# Shaping a minibinder against sarcosine oxidase subunit gamma

An extended stretch of protein chain poses a mixed chemical problem. Its backbone offers hydrogen bonds that demand precise geometry, while its polar and nonpolar side chains call for different partners. Such a stretch forms the N-terminus of our target, the gamma subunit of sarcosine oxidase, and lies beside a surface bearing both positive and negative charges. All structures and binding effects described here are computed, not measured.

Target sequence: MHNLQTITALGGATPRVDVFNHITITENDGVALACVAVRLGREAACRKVLKKLLGAVPETGRAVLHDPEAGFCMGPDQWMLGAPRVSHELIADQLKTLFGDNASVTEQSGAWVCFDITGAAMRNMCERLCAVPIRQMVAGDVRRTVIHQLGCFVIRRTADDHVRIFGPRASAATLHHALMTAAASTA

Starting binder, a 64-residue minibinder: SISDAEVRAYQALAAYLLEQGREDDAVATINEAVRRGAALSRFERVVKRHYKKRGRHYRFVEDN

Predicted complex (target, then binder):
């Protein structure tokens, strides 16, 4: 008999949770992601759809933190949109319908790994990982950075002790090891 | 033995069931085809397309 098993970015059947003193690292397999890129000549129309969907257009270095939808600016005329996977299994198809000819929409959930870092020592840990100005970052701040040669986005979430890191899914084990090492040295 | 045409019919049924969110029924369909002599690999494209659309990765696992 055969069965189908979905696998997490770290290769398990269920997301990892790793607990240290004052730090928890949670693999988050529950975020559906799609990239929205403006098509030539459709900038205003695309921004109108984004504003209707998110309530605001995410600016450079910023996220719109909105449940169930969220988004952050990836670069000129490009955004990553995220939502709970349970309600948005086909996020790219749903967004293609909303944006129509105004944007190119690509599925991104299978291209990224998501780690949530929480706890009182979160900022101490981040200072050992990357050069983002974590102590000056407020809820909704986003920084592109490098963690062990991996291009990542670091996002301050609503909770004061919470940061979310997106990195390349193909390098999830390398990124996770870097996070584990930093947490252990901080705890 | 199972014919190529019969395997393609199982592929089509499995694809339909996956599109309807009926994963358990799709797995049962694939297992019936395999019991009748189809290679499991004949279902990889159908399953891969389903999960790629959802941004997920998967593997077949065997029960002994």
């Amino acid at each position: 008999m055969h069965n189908l098993q979905t696998i997490t970015a770290l290769g398990g059947a269920t997301p990892r949770v790793d607990v240290f003193n004052h730090i928890t690292i949670t693999e988050n397999d529950g975020v559906a992601l799609a990239c929205v890129a403006v098509r030539l000549g459709r900038e205003a129309a695309c921004r109108k759809v984004l504003k209707k969907l998110l309530g605001a257009v995410p600016e450079t270095g910023r996220a719109v933190l909105h449940d169930p939808e969220a988004g952050f600016c990836m670069g000129p005329d490009q955004w990553m949109l995220g939502a709970p996977r349970v309600s948005h299994e086909l996020i790219a198809d749903q967004l293609k319908t909303l944006f129509g000819d105004n944007a190119s929409v690509t599925e991104q959930s299978g291209a990224w790994v998501c780690f949530d870092i929480t706890g009182a020592a979160m900022r101490n840990m981040c200072e050992r990982l990357c050069a983002v100005p974590i102590r000056q970052m407020v809820a909704g701040d986003v920084r592109r950075t490098v963690i062990h040669q991996l291009g990542c986005f670091v996002i301050r979430r609503t909770a004061d002790d919470h940061v979310r890191i997106f990195g390349p899914r193909a390098s999830a084990a390398t990124l996770h090891h870097a996070l584990m090492t930093a947490a252990a040295s901080t705890a | 033995s199972i014919s190529d045409a019969e395997v393609r019919a199982y592929q089509a049924l499995a694809a339909y069931l996956l599109e309807q969110g009926r994963e358990d029924d799709a797995v049962a369909t694939i297992n019936e085809a395999v019991r009748r002599g189809a290679a499991l690999s004949r279902f990889e494209r159908v399953v891969k397309r389903h999960y790629k659309k959802r941004g997920r990765h998967y593997r077949f696992v065997e029960d002994n």

Each variant is made from, and compared with, the best design so far, called the current lead. Target residues are always labelled as such; all others belong to the binder.

## 1. F60->I

F60, in the binder's strand, rests against target L4. In this model, F60->I appears to leave the binder no better or worse at binding. The isoleucine meets target H2 instead, so one contact may compensate for the other. The starting design remains the current lead.

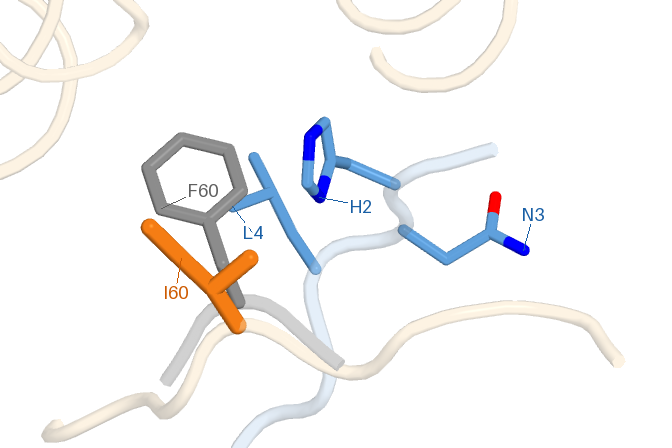
F60->I beside target H2, N3 and L4, with the old side chain gray, the new one orange and target residues blue. Here and below, any dashes link polar atoms that lie close in one sampled model; the discussion ignores those that don't recur across predictions.

## 2. H57->Y

Loop residue H57 pairs its backbone with target I7, touches that residue and hydrogen-bonds to target R169. With tyrosine here, the predicted grip stays about as it was. Y57 keeps the I7 pairing and gains a hydrogen bond to the backbone of target G110, but the hydrogen bond to target R169 disappears, as does G55's bond to target G110. Gains and losses plausibly cancel, and H57 stays.

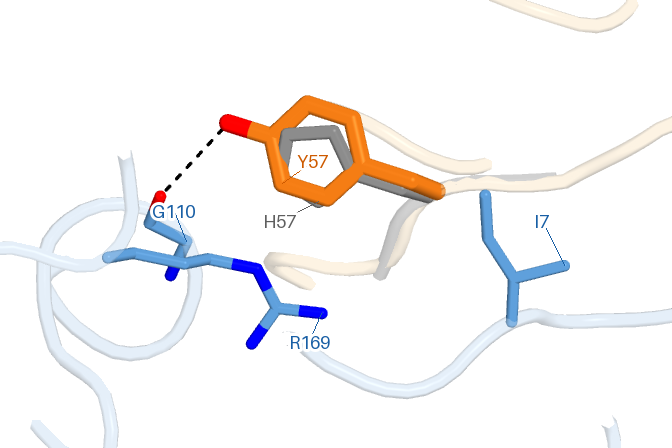
H57->Y with target I7, G110 and R169.

## 3. H57->P

Proline now replaces the same histidine, the partner of target I7 and R169. The swap greatly weakens predicted binding, and the model cannot place the binder reliably. Proline lacks a backbone NH and restricts the chain's shape, so it probably disrupts the pairing with target I7 that both histidine and tyrosine support. It is not kept.

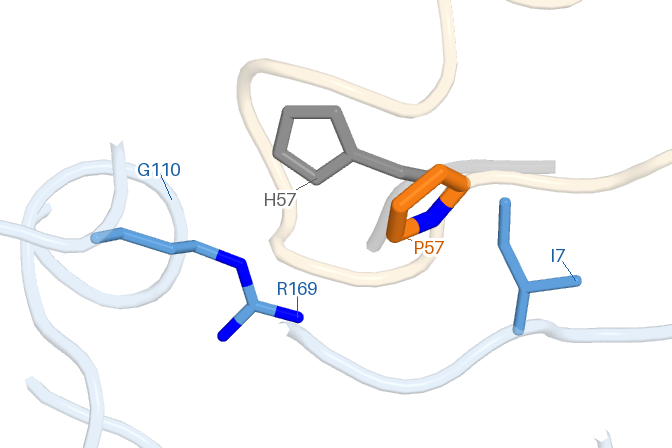
H57->P with target I7, G110 and R169.

## 4. E23->F + V27->A + H57->D

In the second helix, E23 has no lasting target contact and V27 touches target L4; H57 still adjoins target I7 and R169. In this model, the combination appears to leave the binder better at binding, and it becomes the current lead.

D57 preserves the backbone pairing and forms a salt bridge with target R169. A27 meets target H2, I30 reaches target L4, and F23 only grazes target T6 and E89. N31 moves its hydrogen bond from the backbone of target H2 to that of target N3. The charge pair is an attractive explanation, but the smaller alanine may also let the helix settle differently, and no swap can be credited alone.

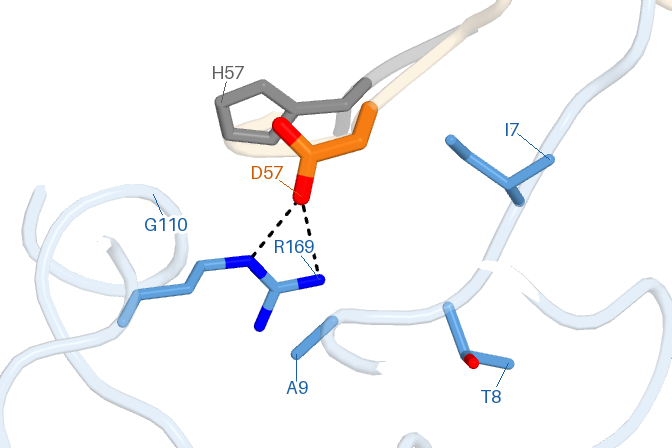
H57->D with nearby target residues, including I7, G110 and R169.

## 5. F60->I

F60 still lies against target L4, now in the altered binder. On changing it to isoleucine, the predicted grip loosens sharply. I60 again turns to target H2, but this time I30 loses target L4, and A27 and N31 lose their packing with target H2. The ring may matter more once V27 no longer helps cover target L4: a swap's effect can depend on its neighbours. F60 is retained.

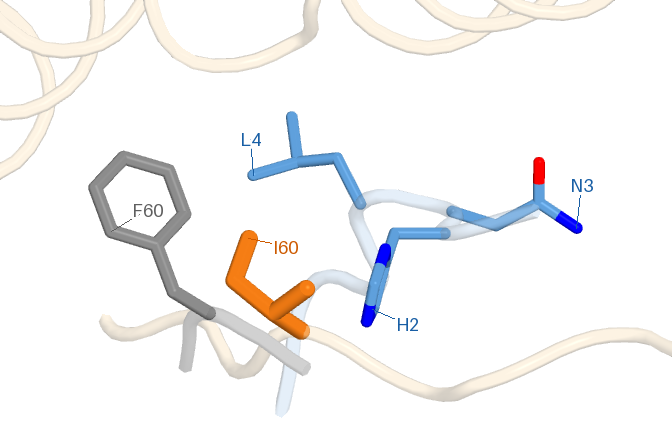
F60->I with target H2, N3 and L4.

## 6. E62->D

E62, in the binder's tail, only brushes target N3. Shortening it to aspartate greatly weakens predicted binding. D62 gains a hydrogen bond to target H2 and N31 gains hydrogen bonds too, yet A27 and N31 stop nestling against target H2 and I30 leaves target L4. The new polar contacts seem to come at the price of a better-fitting arrangement. E62 stays.

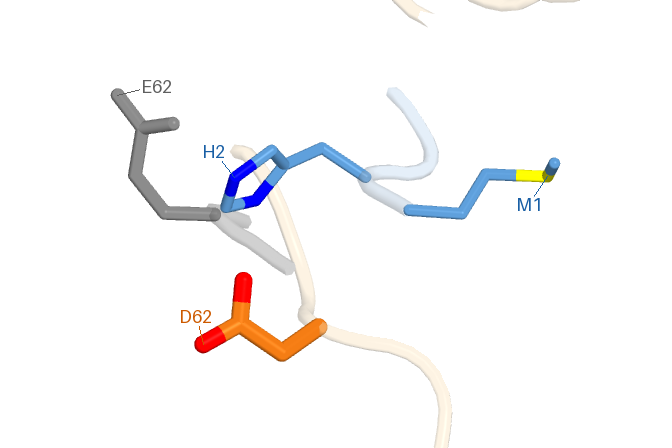
E62->D with target M1 and H2, the old binder laid onto the new pose.

## 7. R54->I + G55->E + R56->I

These residues lead out of the third helix. The backbones of R54 and G55 hydrogen-bond to target R85, R54 touches target E89 and L90, and R56 forms a salt bridge with target E89 despite lying near the like charge of target R85.

In this model, the swaps appear to leave the binder far worse at binding, with no dependable placement. Losing the salt bridge, or putting a side chain in place of glycine in the turn, could be responsible; the effects cannot be separated. None is kept.

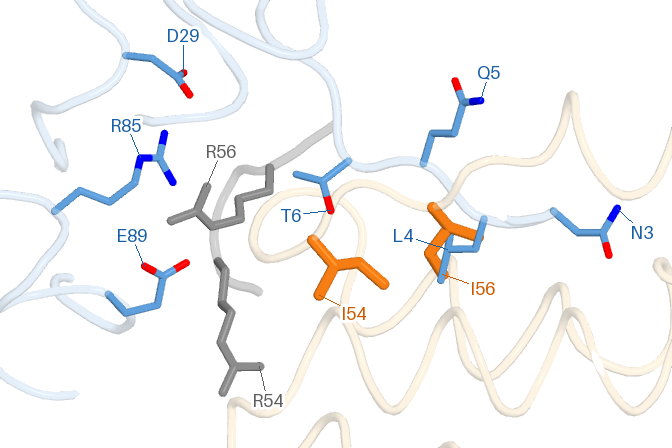
R54->I and R56->I near target T6, R85 and E89, the variant laid onto the earlier design's pose.

## 8. N31->D

N31, in the second helix, touches target H2 and hydrogen-bonds to the backbone of target N3. With aspartate in its place, the predicted grip tightens. D31 keeps both interactions and adds a hydrogen bond to target H2, although G55 loses its bond to target R85. A carboxylate of nearly the same shape as the old amide probably suits the histidine without disturbing the fit. This variant becomes the current lead.

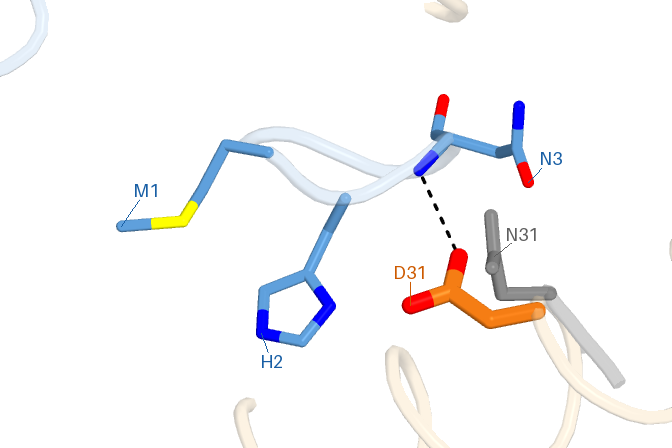
N31->D with target M1, H2 and N3.

## 9. D31->E

D31 bridges target H2 and the backbone of target N3. Lengthening it to glutamate weakens predicted binding. E31 still hydrogen-bonds to target H2 but misses target N3. Since the charge is unchanged, the extra methylene probably carries the carboxylate out of position to serve both. D31 stays.

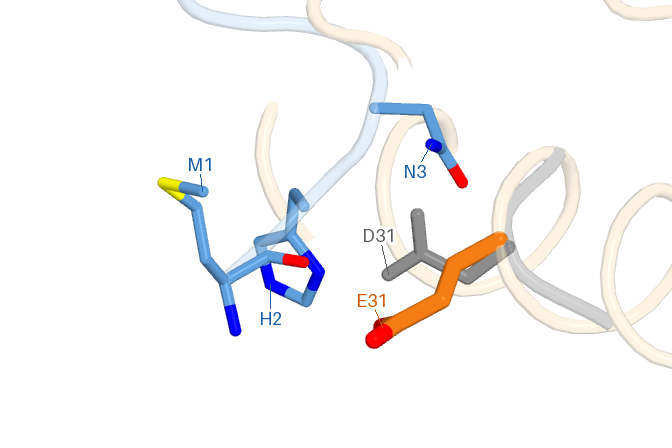
D31->E with target M1, H2 and N3.

## 10. K53->R + R56->H + Y58->F

K53 leans on target L90, R56 pairs with target E89, and Y58 in the strand touches target L4. In this model, these swaps appear to leave the binder far worse at binding, and its position becomes uncertain. Histidine is shorter than arginine and mostly uncharged, so it may fail to hold the salt bridge, though the other swaps could also contribute. The current lead is unchanged.

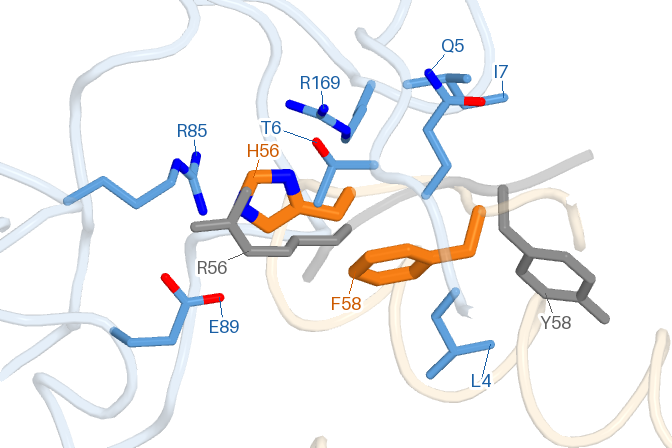
R56->H and Y58->F near target L4, T6, R85 and E89.

## 11. N64->D

N64, the binder's C-terminal residue, hydrogen-bonds to the backbone of target M1. With aspartate there, the predicted grip remains much the same. D64 makes no persistent target contact, suggesting that the original bond contributes little, as is common at an exposed chain end. The swap is not carried forward.

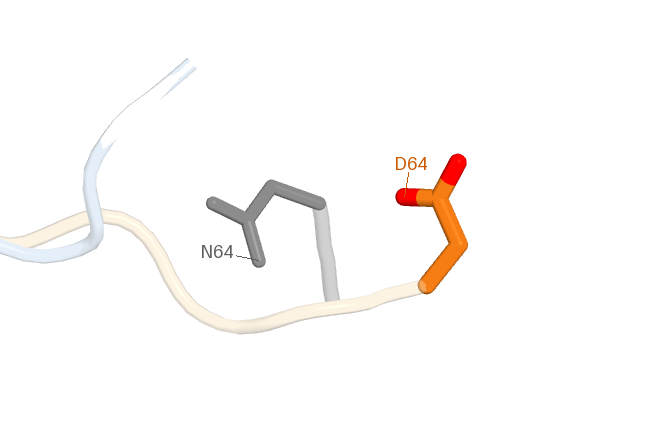
N64->D, the old binder laid onto the new pose, with no target residue close enough to be drawn.

## 12. N64->L

Leucine now replaces that asparagine, the partner of the target M1 backbone. The swap strengthens predicted binding. L64 lies along target M1, H2 and N3, while farther away G55 regains its bond to target R85 and R56 sits closer against target E89. Covering the target's chain end with a nonpolar group seems to be worth more than an exposed hydrogen bond. This variant becomes the current lead.

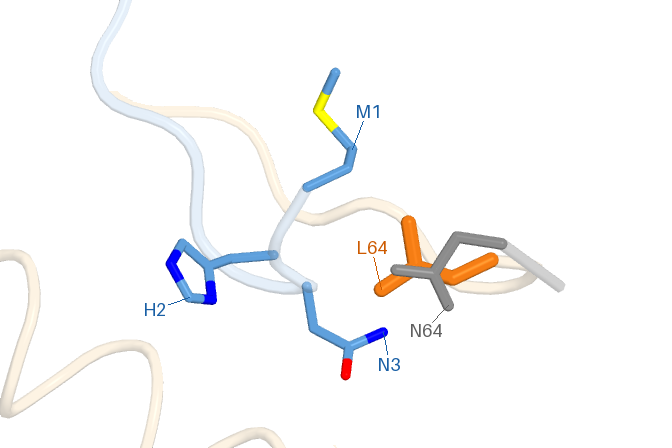
N64->L with target M1, H2 and N3.

## 13. D31->E

With L64 present, D31 still links target H2 and the backbone of target N3. In this model, D31->E appears to leave the binder far worse at binding. E31 loses both hydrogen bonds and touches only target M1, while L64 loses target H2 and G55 loses target R85. The longer side chain again seems a poor fit, perhaps more so with leucine sharing the space. D31 is retained.

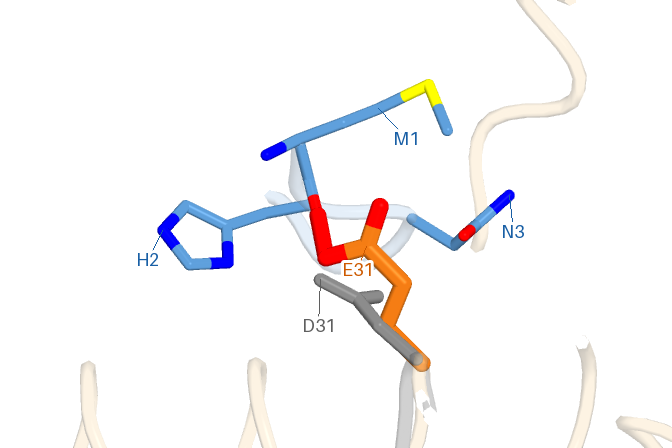
D31->E with target M1, H2 and N3, the old binder laid onto the new pose.

## 14. G55->M

G55 sits just after the third helix, its backbone hydrogen-bonded to target R85. When methionine replaces it, the predicted grip loosens drastically and no trustworthy complex emerges. Glycine can adopt backbone angles that strain other residues and needs little room; either property may matter here, and either would fit the earlier variant containing G55->E. G55 stays.

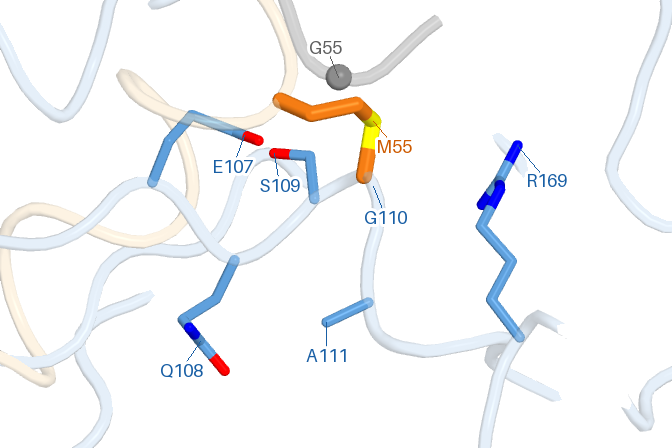
G55->M near target E107, S109, G110 and R169, the variant laid onto the earlier design's pose.

## 15. V47->F + R56->Q + Y58->I

V47 in the third helix and Y58 in the strand both contact target L4, while R56 bridges to target E89. Together, the swaps greatly weaken predicted binding, leaving the docking unresolved. They reshape the pocket around target L4 and remove a positive charge, and either change might be enough. The current lead stands.

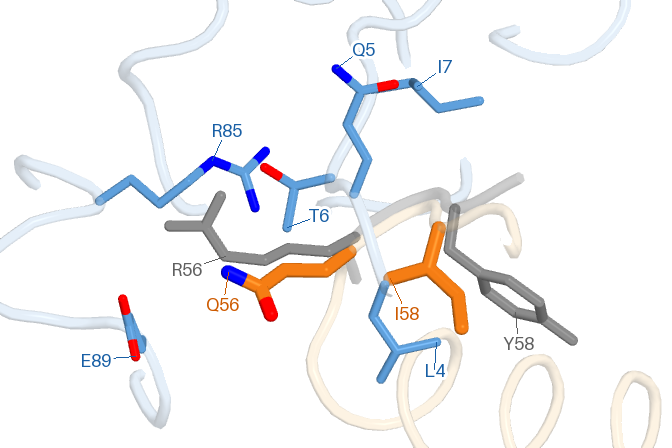
R56->Q and Y58->I near target L4, T6, R85 and E89.

## 16. A27->T + V47->I + V61->I

A27 touches target H2, V47 touches target L4, and V61 pairs its backbone with target N3 while contacting target Q5. In this model, the swaps appear to leave the binder far worse at binding, without a reliable bound arrangement. Each enlarges a side chain, so cumulative crowding is plausible, but no contacts are available to confirm it. They are not kept.

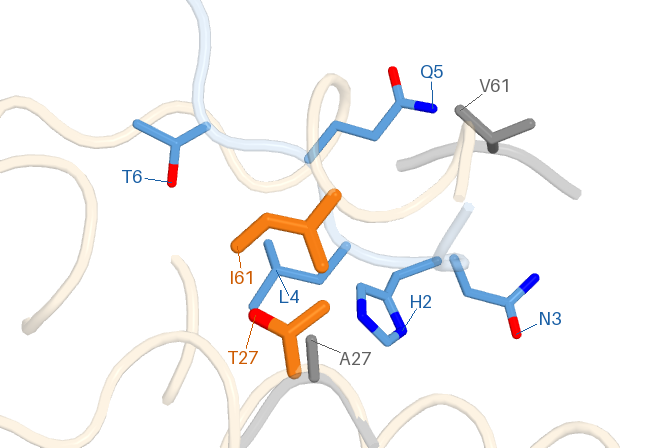
V61->I and A27->T along target H2 through T6, the variant laid onto the earlier design's pose.

## What this target wants from a binder

The best design is variant 12, carrying E23->F + V27->A + N31->D + H57->D + N64->L. It is predicted to bind far better than the starting design, and its interface is modelled with confidence.

Final binder: SISDAEVRAYQALAAYLLEQGRFDDAAATIDEAVRRGAALSRFERVVKRHYKKRGRDYRFVEDL

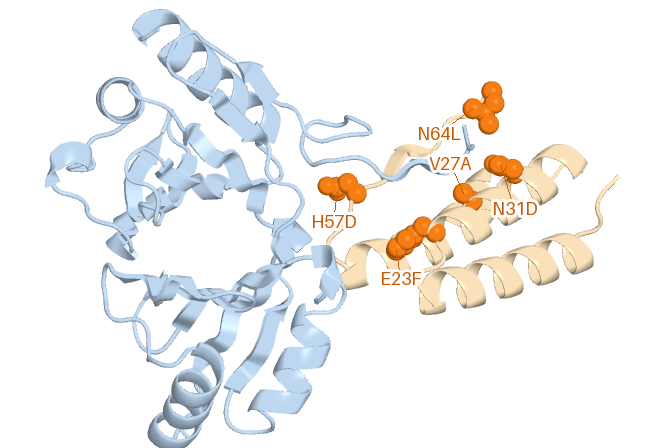
The whole final complex, with the target pale blue, the binder pale orange and side chains that differ from the start as orange spheres.

The predictions favor a binder that pairs with the target's N-terminal stretch, using the backbones of D57, R59 and V61 against target I7, Q5 and N3. Around target L4, they favor a nonpolar pocket built from I30, V47, Y51, Y58 and F60, with the ring at position 60 retained.

At the target's chain end, the preferred partners are a short carboxylate at 31, reaching target H2 and N3, and a leucine at 64, covering target M1 through N3. At the other end of the site, the favored design keeps glycine at 55 and matches charges, D57 with target R169 and R56 with target E89. Those two pairings, like the small A27, are supported only by variants with several swaps.

The predictions argue against proline at 57, glutamate at 31, aspartate at 62, a bulky residue at 55, and enlarging several side chains along the target's N-terminal stretch at once. An added hydrogen bond appears most useful when it leaves the surrounding fit intact.